Edits to a minibinder against ParE

The target is a putative plasmid stabilization protein, ParE, from Gammaproteobacteria.

Target sequence: MAAAKAKFTLSARADLAEIKCYSLEQWGPLQAKSYLHTIKQATELLAEQPRLGKARPDIKINAYSFPVKSHVIYYLAYPEYITVFAVLGESMLPKPHLETRLTN

Starting binder sequence: NNDDVFTPEDEKELQRFKRHMKIIVEAQGDNIEQIRELLKRLVEEMASRRALVRAIEEEARKMFEEAKRAAAERAAQ

The predicted pose of the binder on its target:
Amino acid sequence: MAAAKAKFTLSARADLAEIKCYSLEQWGPLQAKSYLHTIKQATELLAEQPRLGKARPDIKINAYSFPVKSHVIYYLAYPEYITVFAVLGESMLPKPHLETRLTN
Amino acid sequence: NNDDVFTPEDEKELQRFKRHMKIIVEAQGDNIEQIRELLKRLVEEMASRRALVRAIEEEARKMFEEAKRAAAERAAQ
Repeated sequence: MAAAKAKFTLSARADLAEIKCYSLEQWGPLQAKSYLHTIKQATELLAEQPRLGKARPDIKINAYSFPVKSHVIYYLAYPEYITVFAVLGESMLPKPHLETRLTN
Repeated sequence: NNDDVFTPEDEKELQRFKRHMKIIVEAQGDNIEQIRELLKRLVEEMASRRALVRAIEEEARKMFEEAKRAAAERAAQ
């Protein structure tokens, strides 16, 4: 199979920046780098294996979620790539945070 | 053309799946039941050369047992 690609919305990039800032403040640079690397590796895995996540038809027909540490990656699966549109803390309710991200 | 012969291309694909399995284990931490389900799902979605399937199934079994042992060691600390 051809190599698959993970794309990130502006909202998802903002989520990652917030995770990075929080992680740096709480654990320092080594642990923050490791945590973000784990998330990045997970997005690359999901690009190659998009059905590995839990289907989320309650959000959108091609939406999936995948837990990573204390966060959940939300993405849309397309034939040749995925689009990550949110990376939220595992205790956050998805609908209040996601409705404005998918209205386009 | 023999599905029971393990080829150099099978070795490359096995290493790809081993990377995927390691990512799953790291992402899930101590959630052993989620690791079990995700490794099973990964194995079920692969292409079906017999020698490769057997190698991937064995690697998945090894990876799960190691993750289970590591989680038990963390719980004992």

All structures and binding outcomes here are computational predictions, and none was measured in an assay.

1. Consider E58K. Relative to the template (the best design so far, here the starting binder), predicted affinity was essentially unchanged. Position 58, in the binder's third helix, made no lasting target contact as glutamate or lysine, which may be why reversing its charge mattered little. Binder Q28 newly rested against target P67, but the edit was not kept.

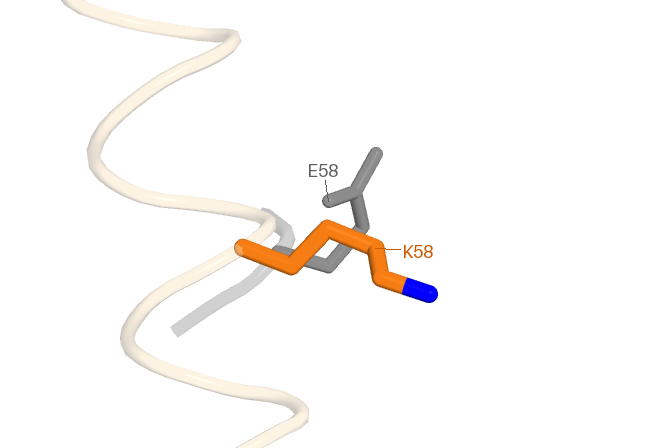
E58K, with no target residue near enough to draw; close-ups show the old side chain in gray, the new in orange and target residues in blue. The close-ups each come from a single predicted structure, whose polar contacts are dashed; only those that persist from model to model count as bonds in the text.

2. Binding-wise, the A27R variant was predicted to be severely impaired. Binder A27, in the first helix, had nestled against target V68 and made a backbone-to-backbone hydrogen bond with target K69. With arginine, no reliable binding pose emerged. Main chains must come close to bond like this, probably leaving little room for a long side chain.

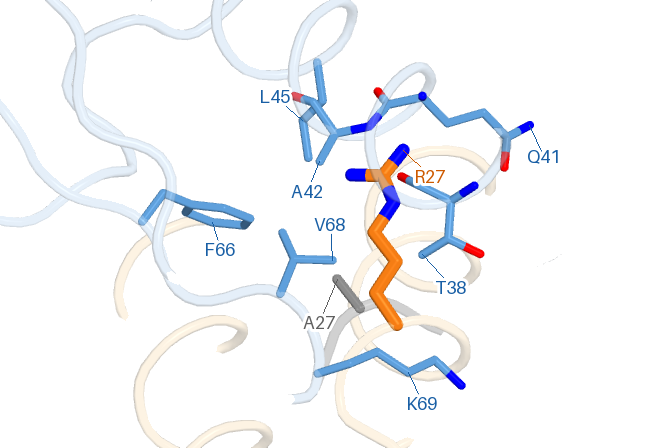
A27R among target T38, Q41, A42, L45, F66, V68 and K69.

3. With A27E, the binder likely ranked far below the template. Again the complex could not be placed with confidence. Since both charges failed, the problem was probably bulk, or burying any charge beside target V68. Alanine stayed.

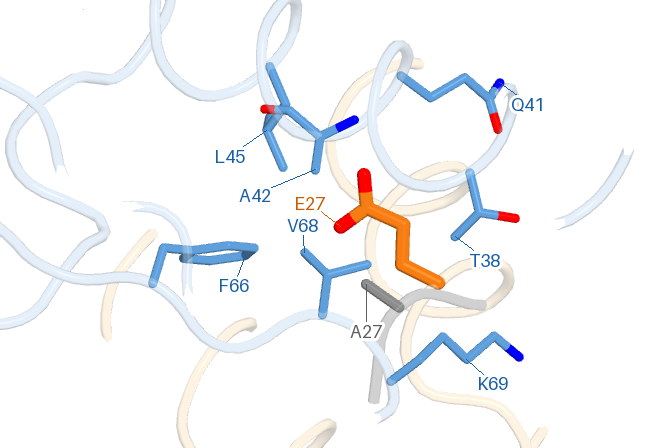
A27E among target T38, Q41, A42, L45, F66, V68 and K69.

4. The pair E26L and Q28E was worth a look, because it sharply weakened predicted binding. These positions flank binder A27. E26 had touched target T38 and held target K69 through a salt bridge and a hydrogen bond involving backbone, while Q28 had hydrogen-bonded to the backbone of target P67. The variant had no dependable pose. Glutamate cannot donate a hydrogen bond to a carbonyl as glutamine can, and leucine cannot form a salt bridge, but neither edit could be blamed alone.

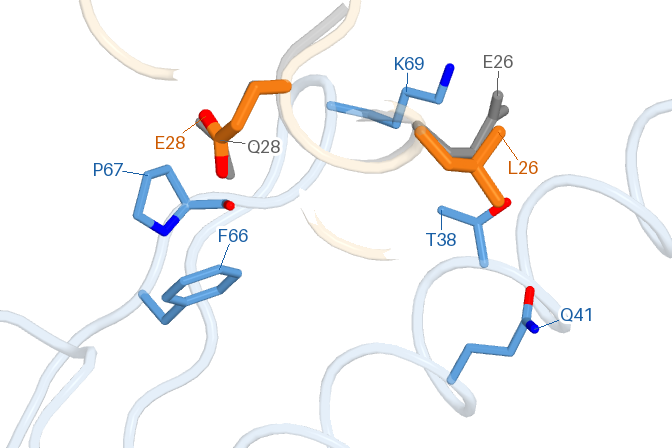
E26L and Q28E near target T38, Q41, F66, P67 and K69.

5. E45D was evaluated next, and this binder was predicted to bind about as strongly as the template. Binder E45, in the second helix, had leaned against target R51, and the shorter aspartate formed a salt bridge with it instead. An exposed ion pair often barely repays the water it displaces, which may explain the lack of gain. The template was unchanged.

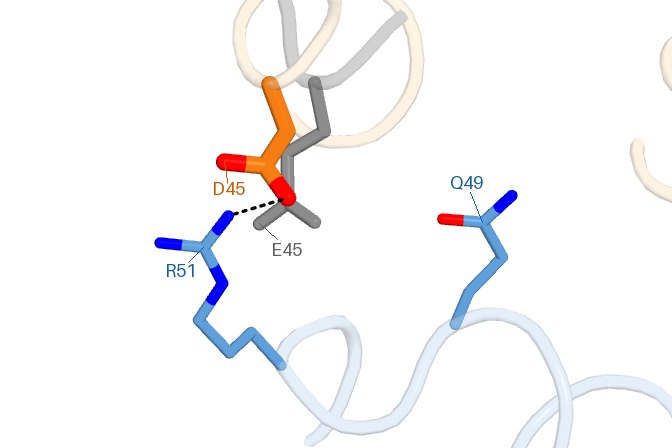
E45D beside target Q49 and R51.

6. Were the binder to take on R16F, the expected result would be a loss of binding. Binder R16, in the first helix, had formed a salt bridge with target E48. Phenylalanine still lay against that glutamate but offered no countercharge, so this particular ion pair appeared to be useful. Arginine was retained.

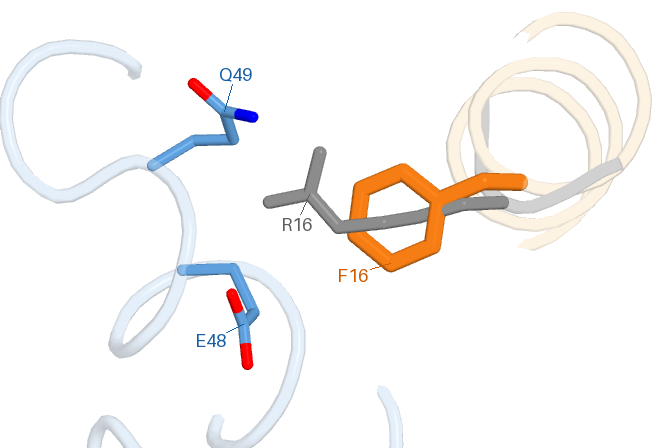
R16F beside target E48 and Q49.

7. Consider E45L. Relative to the template, the modelled affinity was raised. Where glutamate had touched only target R51, leucine reached both R51 and target L52. A nonpolar side chain can cover the aliphatic stem of an arginine along with a neighbouring leucine, and that apparently suited this spot better than either acid had. This variant became the template.

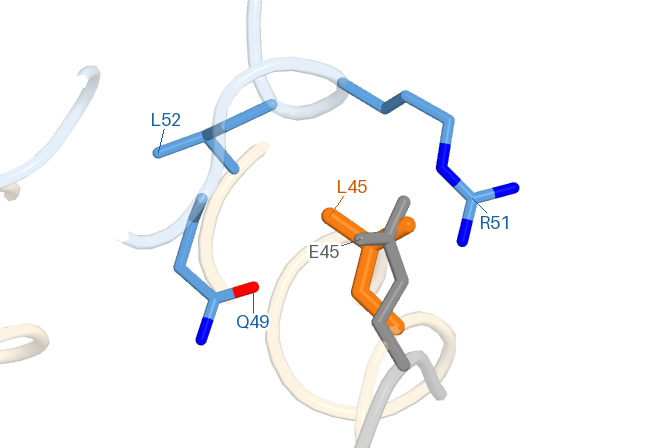
E45L beside target Q49, R51 and L52.

8. Binding-wise, the variant with F17W and I23L was predicted to be much worse. In the first helix, binder F17 had only grazed target Q49, and tryptophan made fuller contact. Leucine at 23 met target Q41 and L45, as isoleucine had, and binder L42 gained contact with target L52. However, binder I24 came away from target L45, and binder E26 lost both target T38 and its salt bridge to target K69. The helix seemed to have been reseated, though by which edit was unclear. Both were dropped.

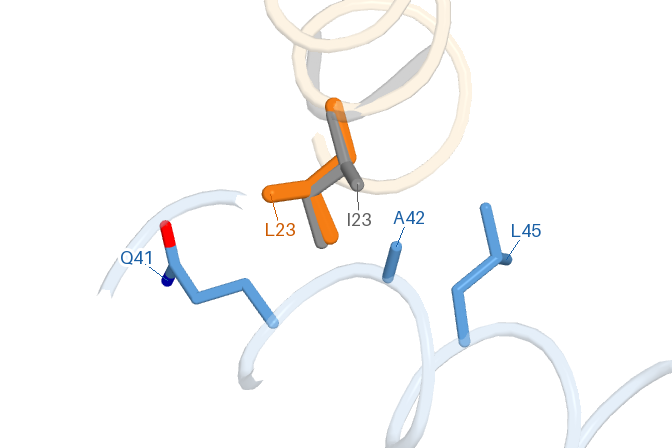
I23L against target Q41, A42 and L45.

9. With E26K, the binder likely ranked above the template. Lysine kept the contact with target T38 and the backbone hydrogen bond to target K69, but gave up the salt bridge with K69. That ion pair was evidently dispensable in the model, and lysine's long aliphatic stem may serve well against threonine. Still, no new contact explained the gain. E26K was carried forward alongside E45L.

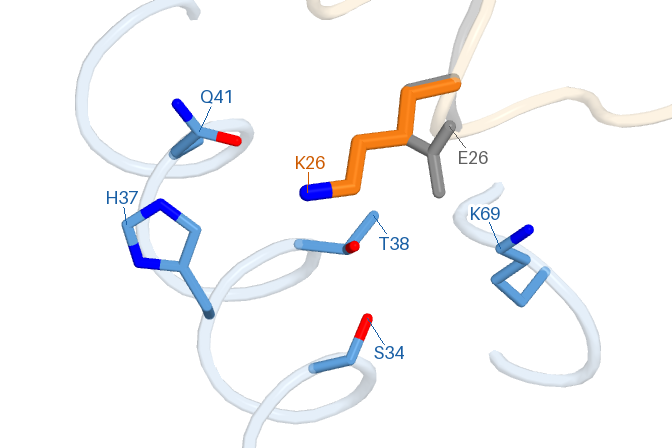
E26K near target S34, H37, T38, Q41 and K69.

10. I23T was worth a look, because it impaired predicted binding. Threonine touched the same helical target residues as isoleucine, Q41 and L45. It shares isoleucine's branching but is smaller and carries a hydroxyl, so it probably buried less nonpolar surface against the target's leucine. Isoleucine stayed.

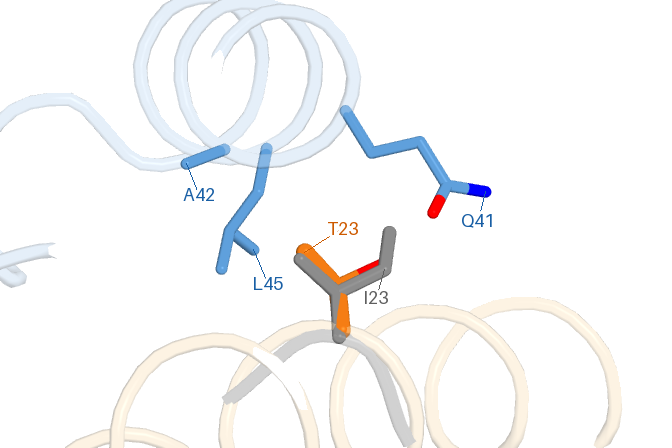
I23T against target Q41, A42 and L45.

11. Q34M and L42V were evaluated together, and this binder was computed to bind more weakly than the template. Both lie in the second helix. Methionine at 34 sat against target P67, as glutamine had. Binder L42 had brushed target Q49 and L52, whereas the shorter valine brushed only L52. Valine is also a poorer helix former, but these small differences did not identify a culprit. Neither edit was kept.

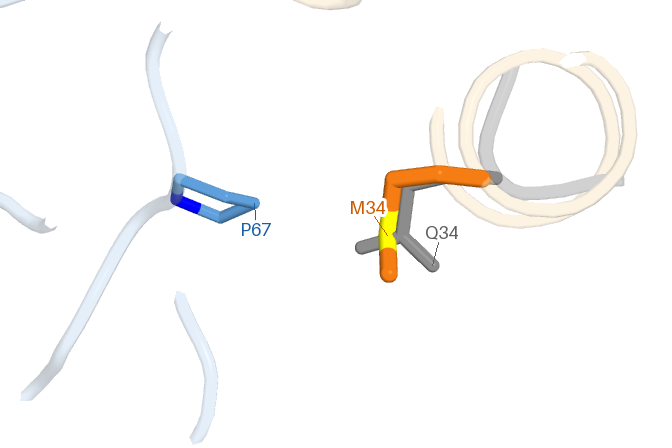
Q34M beside target P67.

12. Were the binder to take on R16K and R41Q, the predicted result would be a large loss of binding. Lysine at 16 kept the positive charge, yet scarcely reached target E48, and the salt bridge disappeared. In the second helix, binder R41 had lain against target L52, which glutamine only skimmed. Both replacements are shorter than arginine, so lost reach was a plausible cause, although their shares could not be separated. Both arginines stayed.

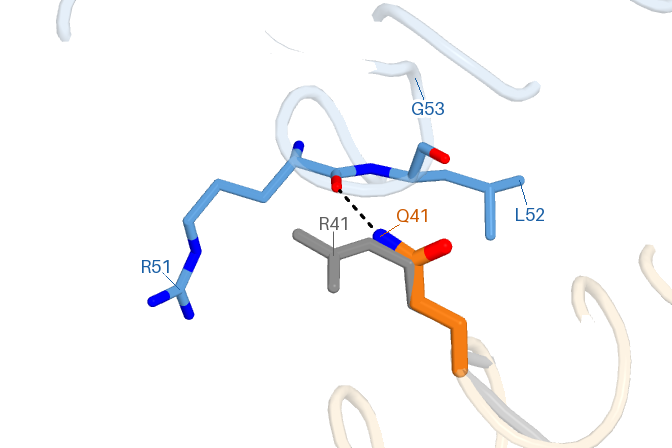
R41Q near target R51, L52 and G53.

13. Consider L38R. Relative to the template, predicted affinity was lowered. Binder L38, in the second helix, had bridged target L52 and F66. Arginine kept F66 but traded packing against L52 for a hydrogen bond to its backbone. Binder R41 also came close to the like-charged target R51, and binder K26 lost its backbone hydrogen bond to target K69. A new polar bond was apparently poor compensation for putting charge into a hydrophobic patch, and leucine was retained.

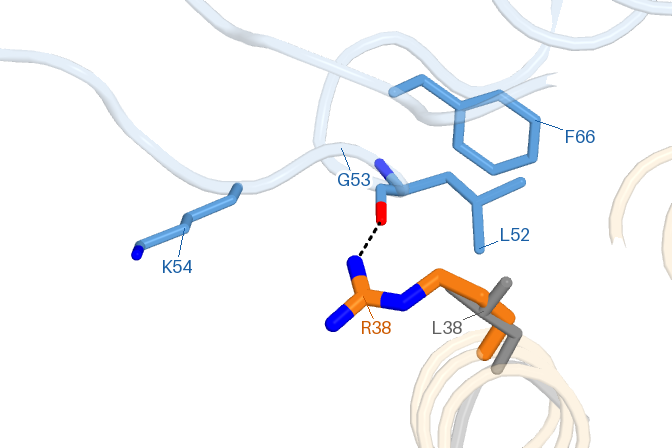
L38R near target L52, G53, K54 and F66.

14. Binding-wise, the variant with A27F and L38I was predicted to be heavily impaired. Isoleucine at 38 preserved the contacts with target L52 and F66, and binder L42 settled against target L52. Phenylalanine at 27, however, met target T38, Q41 and A42, abandoning V68 and the main-chain bond to K69. Binder I23 lost target Q41 and L45, and binder K26 lost target T38. The ring may have levered the first helix away, consistent with the other large residues at 27, but L38I could have contributed. Both edits were discarded.

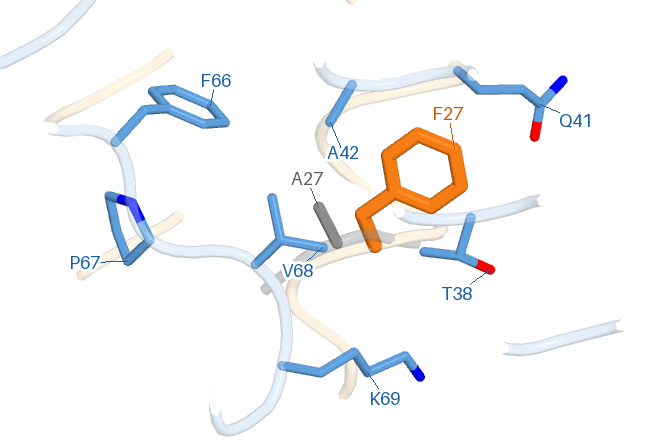
A27F among target T38, Q41, A42, F66, P67, V68 and K69.

15. With I24P, the binder likely ranked far below the template. Binder I24 had fitted against target L45 and L52, and with proline no trustworthy pose was found. Proline lacks the amide hydrogen a helix needs, so it probably distorted the first helix as well as removing a hydrophobic anchor. The template stood.

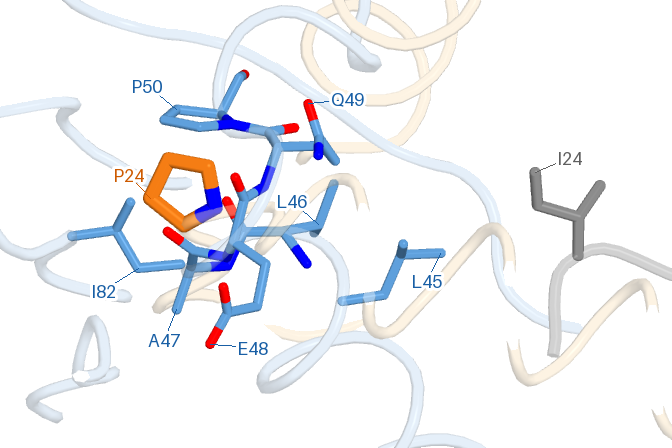
I24P laid onto the earlier design's pose, near target L45, L46, A47, E48, Q49, P50 and I82.

16. The pair R50K and E58K was worth a look, because it improved predicted binding. Both positions are in the binder's third helix, and neither touched the target consistently before or after, so the contacts did not explain the result. E58K alone had been neutral on the starting binder, but R50K was never tried alone, and an indirect effect through the fold or overall charge was only conjecture. Both edits entered the template.

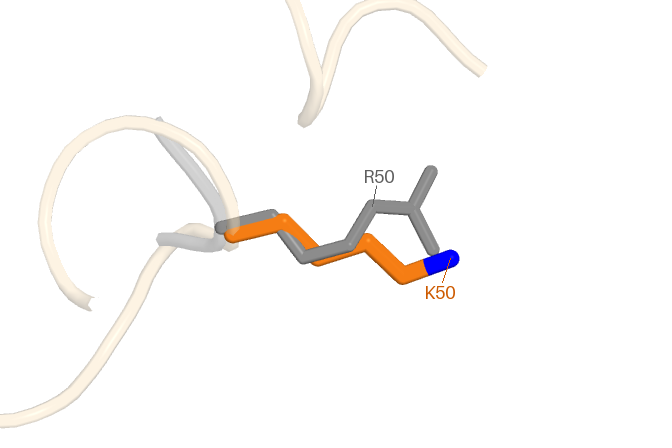
R50K, with no target residue near enough to draw.

17. Q34M was evaluated on its own, and this binder was expected to bind more weakly than the template. Methionine again took glutamine's place against target P67, with no change in contacts to account for the loss. This edge of the site may prefer a polar residue. The result suggested that Q34M had contributed to the loss in variant 11, without clearing L42V. Glutamine stayed.

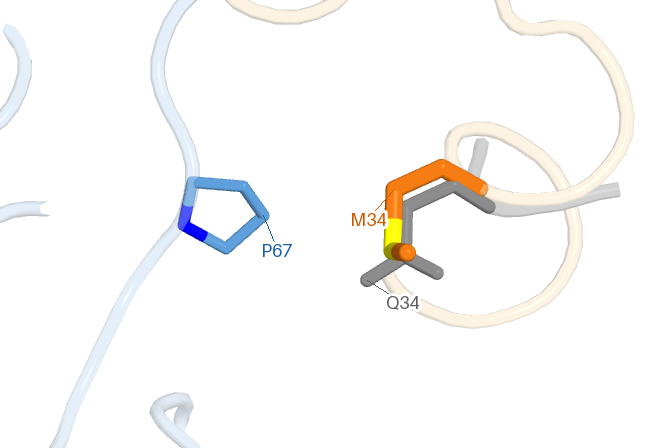
Q34M next to target P67.

The best design was variant 16, carrying E26K, E45L, R50K and E58K. It had a confidently modelled interface and was predicted to bind far better than the starting binder.

Final binder sequence: NNDDVFTPEDEKELQRFKRHMKIIVKAQGDNIEQIRELLKRLVELMASRKALVRAIEKEARKMFEEAKRAAAERAAQ

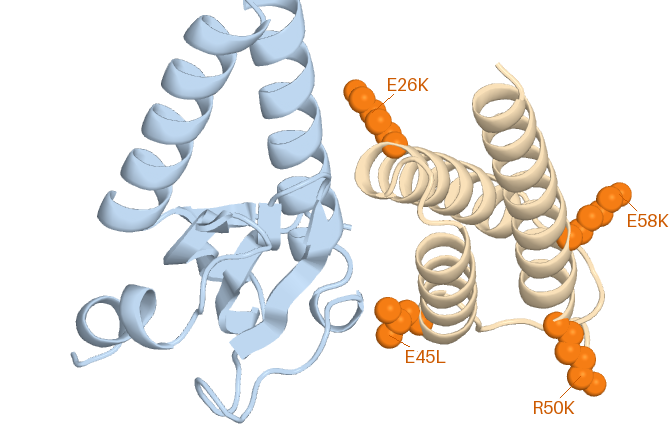
The final complex, with the target in pale blue, the binder in pale orange and the side chains that differ from the start as orange spheres.

Against this target, the predictions favor nonpolar cover for target L45, L52 and F66. Binder H20, I23 and I24 gathered around target L45, while binder I24, L38 and L45, together with R41, surrounded target L52. Leucine was preferred at binder 45 over either acid and at binder 38 over arginine, and isoleucine at 23 over threonine.

They also favor a very small residue at binder 27, where alanine let the main chain bond to target K69. Beside it, binder Q28 bonded to the backbone of target P67, and glutamine did better than methionine at binder 34. Charge was useful selectively: arginine at binder 16 reached target E48, whereas salt bridges to target R51 and K69 were unnecessary, and lysine outperformed glutamate at binder 26. The predictions argue against bulk or charge at binder 27, proline at 24, and shortening the arginines at 16 and 41 together.